User: The target is a NIPSNAP domain-containing protein from Alphaproteobacteria, possibly a single domain of it. What is its binding site like?

Target: MFVEQRVYTLKPGATPAFLDYYGERGRAVQIGHLGNPVGYYSTEIGPLNQMVMSWYYASLDERTHKRQQLANDPEWMAYLKHAREWVTAQQTTILKPAPFFTEHLQAYIQRGGTHE

Starting 93-residue minibinder: SREFLNRASRLLDMAFQEVVGGMLVPFENQKEQELNYFEQNLRQAAQVQYPDADPGQVEEFLGYIERLRGAADPEEFRAIYEEMRATILRYQS

Folding the sequences together gives this model.
């Protein structure tokens, strides 16, 4: 099992507008392909103007497949055209849960932390 | 080894998807970041996780990463990606 952490750096002050646009135009189509995120945050203190999403995958092959389907979805492509006006940088990291955390993460996923 | 080849394939696919599929960040910036991660991860995989990796294959894959760094646009990047992917697939067969 893996967690994909995506960190988006936004233009100063853009976080509320970006979240509103994402909620209206991007969230449903992204969740439709990837499932519910397992983490969803913005910076309160530290590196400012960052939004952090975390996505669960059972395998890296699953991630490759699901992200390919998302990238080809016309609704997602339309969302990206406007969304990129707010984003200045993006980093993606593939994380493996620590051995002592895996049961907690699996229980979270089973309670509907991801889509059915 | 087959595990090393599987890892290289996954690293390549991730780099491609983040550079070409993401489209939220300018191509040159995302390309530089993702290929630095790709090279770092490939070298560590060959040196630590899979010490039975073929040194000739490792060198060839590092050569592909340098060609990807030189890609001027997403279409050229995609062409080199497909060539590298076909090479890995040939070794896996």

Advisor: The site spans target strands carrying R6, Y8 and T88 to I94, and helices carrying L60 to A71 and L80 to R84. The binder meets it with its first two helices and the loop between them. All structures and binding outcomes here are predicted rather than measured.

User: What do the binder mutations L24V and Q33D do?

Advisor: This mutant is a poorer predicted binder, so the start stays. Loop residue L24 nestles among target Y8, L80, A83, R84 and V87, while binder Q33 hydrogen-bonds to the target's Q90 backbone. Shorter side chains may not reach, but the mutant cannot be placed reliably.

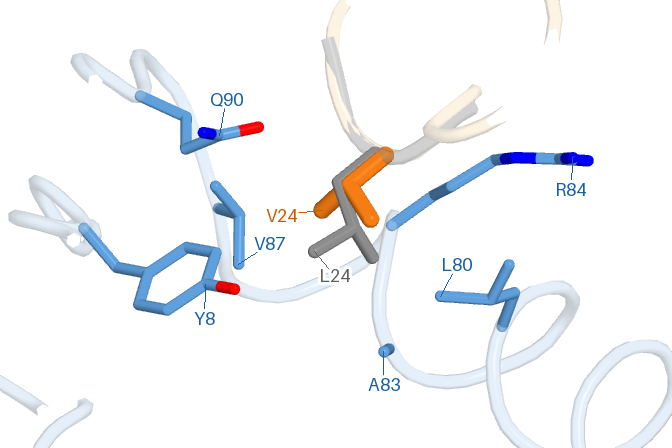
Binder L24V near target Y8, L80, R84 and V87, with the old side chain gray, the new one orange and target residues blue. Dashes in these pictures mark polar contacts in a single prediction; the description keeps to bonds found in a majority of the models.

User: And S9R with M14F?

Advisor: The pair outperforms the start in silico and becomes the best design so far. On helix 1, R9 gains a salt bridge to target D61. F14 keeps methionine's contacts with target T92 and I94 and adds R63, although binder R10 leaves target L60. Either charge pairing or fuller packing could be responsible.

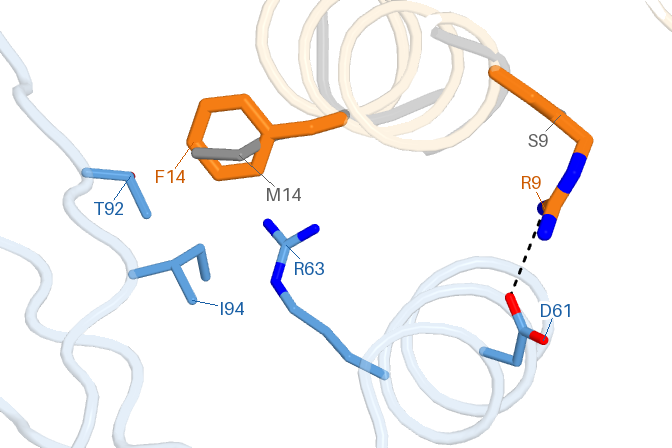
M14F and S9R beside target D61, R63, T92 and I94.

User: What about Q17M and Q30R?

Advisor: Predicted binding is about unchanged, so neither stays. M17 trades hydrogen bonds for packing against target T64, R67 and Q68. On helix 2, R30 hydrogen-bonds to target Q90 and T92 but approaches the similarly charged R6. Gains and losses may cancel.

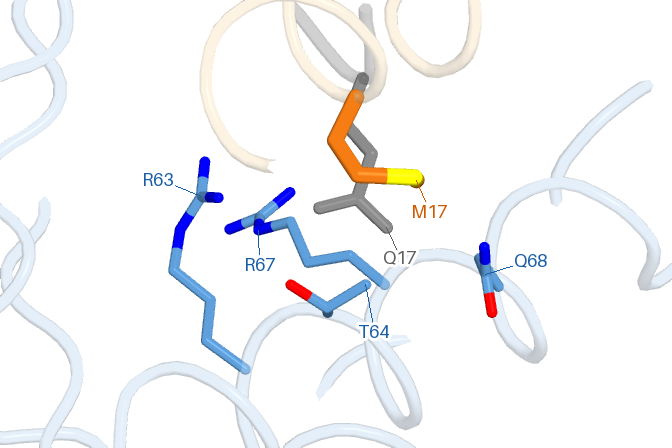
Q17M with target R63, T64, R67 and Q68.

User: How does N29Q fare?

Advisor: It is predicted to strengthen binding and is kept. On helix 2, asparagine has no stable partner, whereas glutamine hydrogen-bonds to the target's T88 backbone, probably thanks to its extra length.

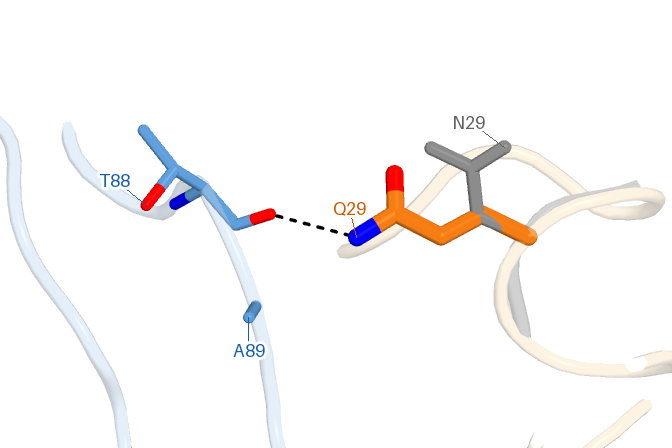
N29Q near target T88 and A89.

User: And V25I with Y64F?

Advisor: The mutant ties in silico and is set aside. In the loop, I25 keeps valine's contact with target A89 but loses Q90. Binder position 64, on helix 3, engages the target in neither form.

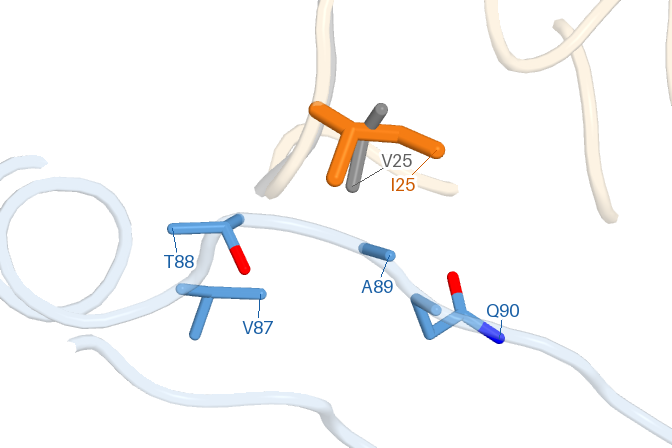
V25I beside target V87, T88, A89 and Q90.

User: What does L24I do?

Advisor: It makes little predicted difference, so leucine remains. Isoleucine occupies the same largely hydrophobic target patch, exchanging A83 for Q90, while binder V25 loses Q90. The patch seems to accept either shape.

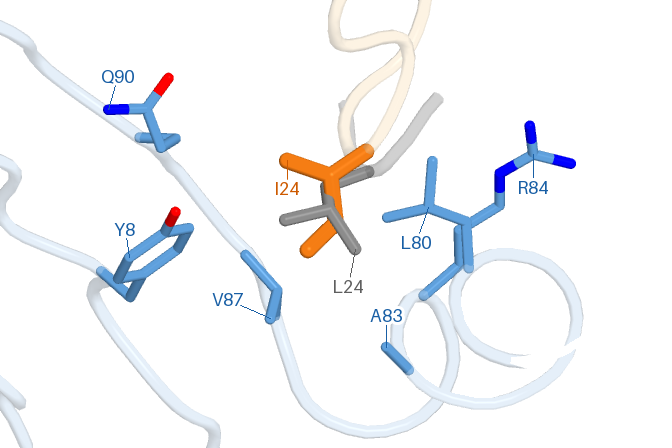
L24I among target Y8, L80, A83, R84, V87 and Q90.

User: And A8V?

Advisor: Modelled binding holds level, and alanine stays. Neither side chain at this helix 1 position makes lasting contact with the target.

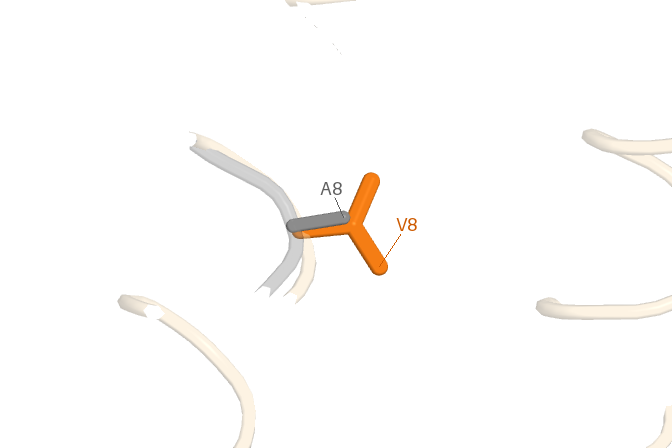
A8V, with no target residue close enough to draw.

User: What about F14Q with Q17F?

Advisor: This mutant is predicted to bind more weakly and is dropped. Q14 hydrogen-bonds to target R63 and still touches I94, but loses the ring's packing against R63 and T92. F17 gives up hydrogen bonds to target R63 and T64 to lean on R67. Either loss could matter.

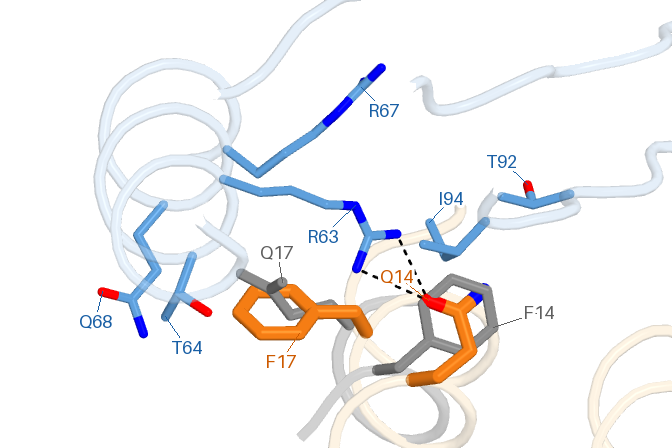
Q17F and F14Q with target R63, T64, R67, T92 and I94.

User: How do E18D and Y37F fare?

Advisor: They underperform in silico, and neither is kept. On helix 1, E18 forms salt bridges with target R6 and R63 and hydrogen-bonds to Q90 and T92. Aspartate retains only R63. On helix 2, F37 rests against target Q91, which tyrosine only grazes. Aspartate's shorter reach is the likelier cause, though it is not isolated.

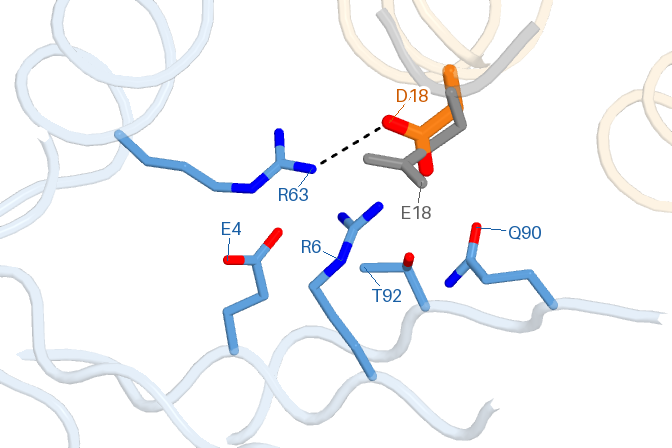
E18D among target E4, R6, R63, Q90 and T92.

User: And G22E?

Advisor: It is predicted to bind far more tightly and becomes the best design so far. The loop glycine has no side chain to offer. Glutamate forms salt bridges with target R6 and R67, hydrogen-bonds to Y8 and lies against Y8 and L80, apparently satisfying a positively charged pocket. Binder R10 and D13 also gain contacts along the target helix.

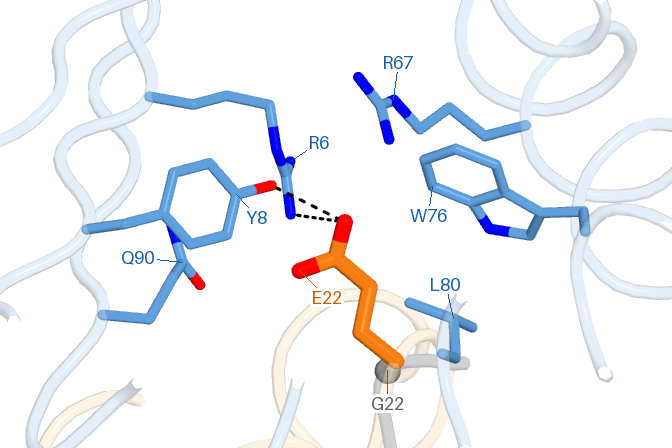
G22E among target R6, Y8, R67 and L80.

User: What about R10Q with G21Y?

Advisor: The mutant is a better predicted binder, and both mutations carry forward. On helix 1, Q10 still touches target L60 but lacks arginine's salt bridge to D61. Y21 lies across target R67, Q68 and A71, where glycine only skims the surface. That added packing plausibly drives the gain, though the mutations come together.

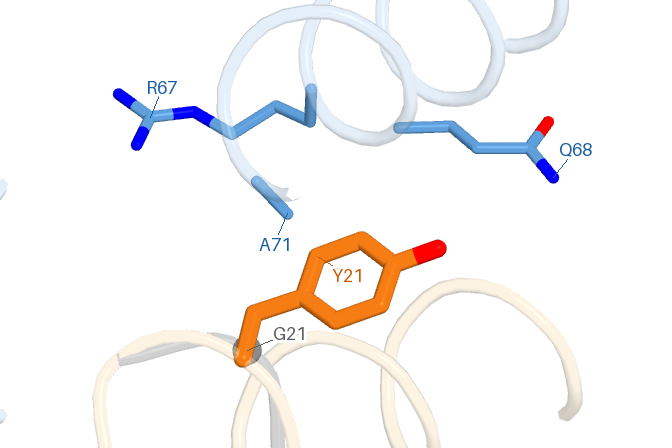
G21Y beside target R67, Q68 and A71.

User: And Q10I with Y21S?

Advisor: They are predicted to weaken binding and are discarded. I10 preserves the contact with target L60, while S21 merely brushes target A71 and L80. Losing the ring probably matters, but isoleucine may contribute.

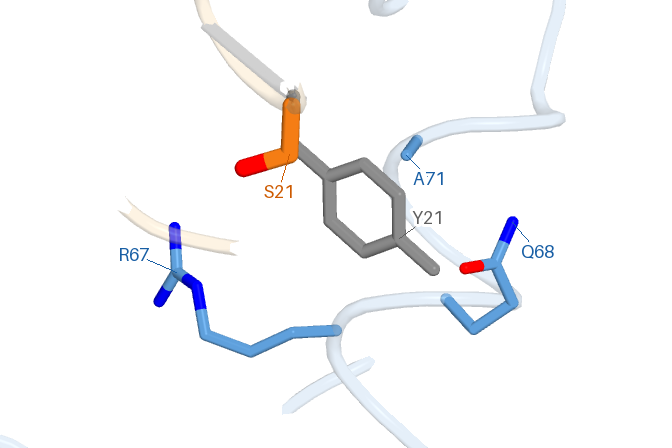
Y21S beside target R67, Q68 and A71.

User: What do D13E and A72E do?

Advisor: They leave predicted binding much the same and are not adopted. E13 touches target T64 as aspartate does, while nearing the negative D61. Binder loop position 72 has no regular target partner either way.

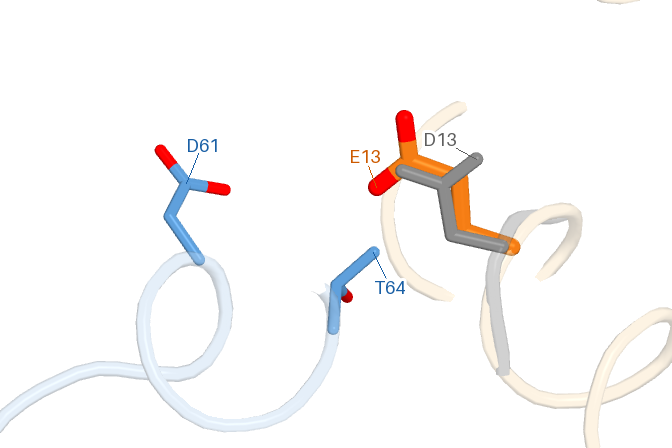
D13E near target D61 and T64.

User: How does Q10Y fare?

Advisor: It underperforms in silico, so glutamine stays. Tyrosine keeps the contact with target L60 and adds a hydrogen bond to R63, so the contacts do not explain the decline.

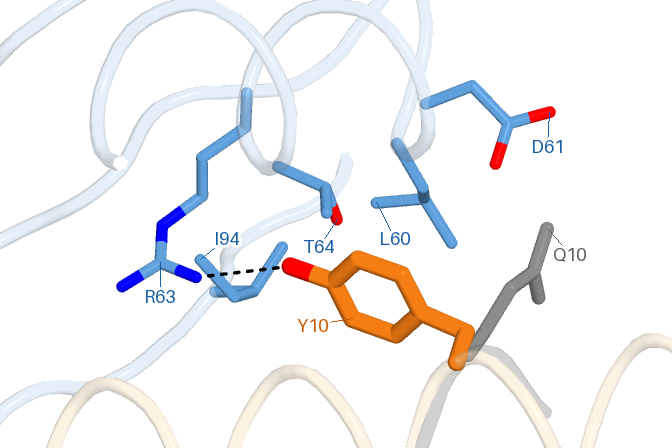
Q10Y with target L60, D61, R63 and T64.

User: And E18D with Y21M?

Advisor: This is a far poorer predicted binder and is dropped. D18 holds target R63 and T92 but loses R6, while M21 holds target Q68 and A71 but loses R67. Binder E22 also parts from target Y8, and binder L24 from target V87. The disruption seems to spread into the loop, though neither mutation can be blamed alone.

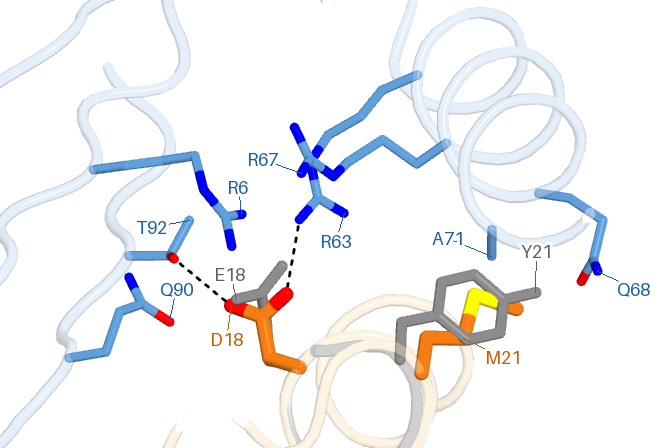
E18D and Y21M with target R6, R63, R67, Q68, A71 and T92.

User: What about R85S?

Advisor: It performs about equally in silico, and arginine remains. This helix 4 position has no persistent target contact before or after.

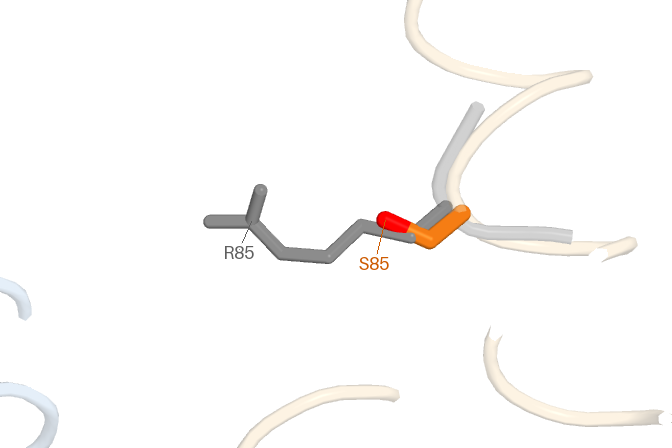
R85S, with no target residue near enough to show.

User: And E22L?

Advisor: It is predicted to bind more weakly, so glutamate stays. Leucine touches target Q90 but forfeits the salt bridges to R6 and R67 and the hydrogen bond to Y8. Binder M23 now meets target L80, apparently without compensating. This suggests the pocket prefers negative charge to hydrophobic bulk.

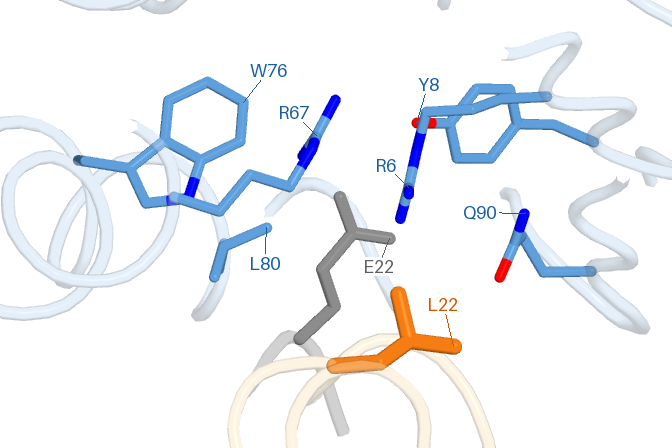
E22L among target R6, Y8, R67, L80 and Q90.

User: What does Q33L do?

Advisor: Predicted binding is similar, and glutamine is retained. Leucine swaps a hydrogen bond to the target's Q90 backbone for packing against Q91. Binder Q30 shifts its own hydrogen bond to that backbone, perhaps covering the loss.

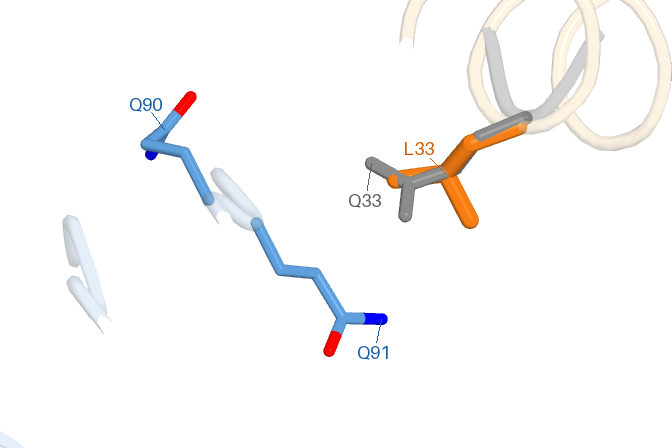
Q33L beside target Q90 and Q91.

User: Which design comes out best overall?

Advisor: The one carrying S9R, R10Q, M14F, G21Y, G22E and N29Q. It is a far better predicted binder than the start, with a confidently modelled interface.

Its sequence: SREFLNRARQLLDFAFQEVVYEMLVPFEQQKEQELNYFEQNLRQAAQVQYPDADPGQVEEFLGYIERLRGAADPEEFRAIYEEMRATILRYQS

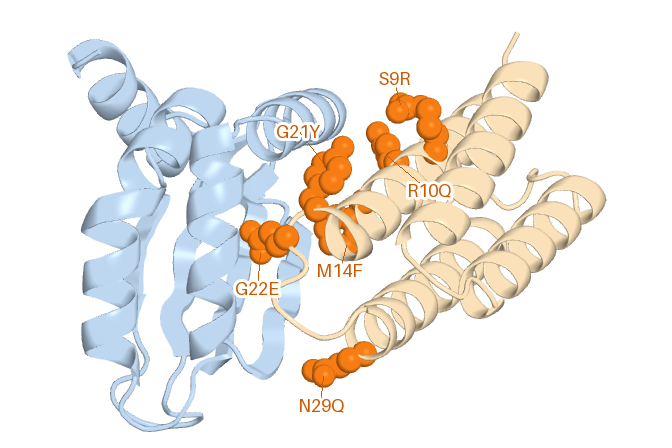
The final complex, with the target pale blue, the binder pale orange and side chains that differ from the start as orange spheres.

User: What does this target want from a binder?

Advisor: The predictions favor glutamates at binder positions 18 and 22, reaching the target's R6, R63 and R67, with the clearest evidence at 22. Around them, they favor aromatic rings at binder 14 and 21 and arginine at 9 opposite target D61, though these preferences come from paired mutations. Leucine or isoleucine at binder 24 suits the patch around target Y8 and L80, and glutamine at binder 29 reaches the target's T88 backbone.

The predictions disfavor leucine at binder 22 and tyrosine at 10. Paired mutations also argue, less firmly, against shortening 18 or 24 or removing the rings at 14 and 21. Mutations that stay out of contact with the target make little predicted difference.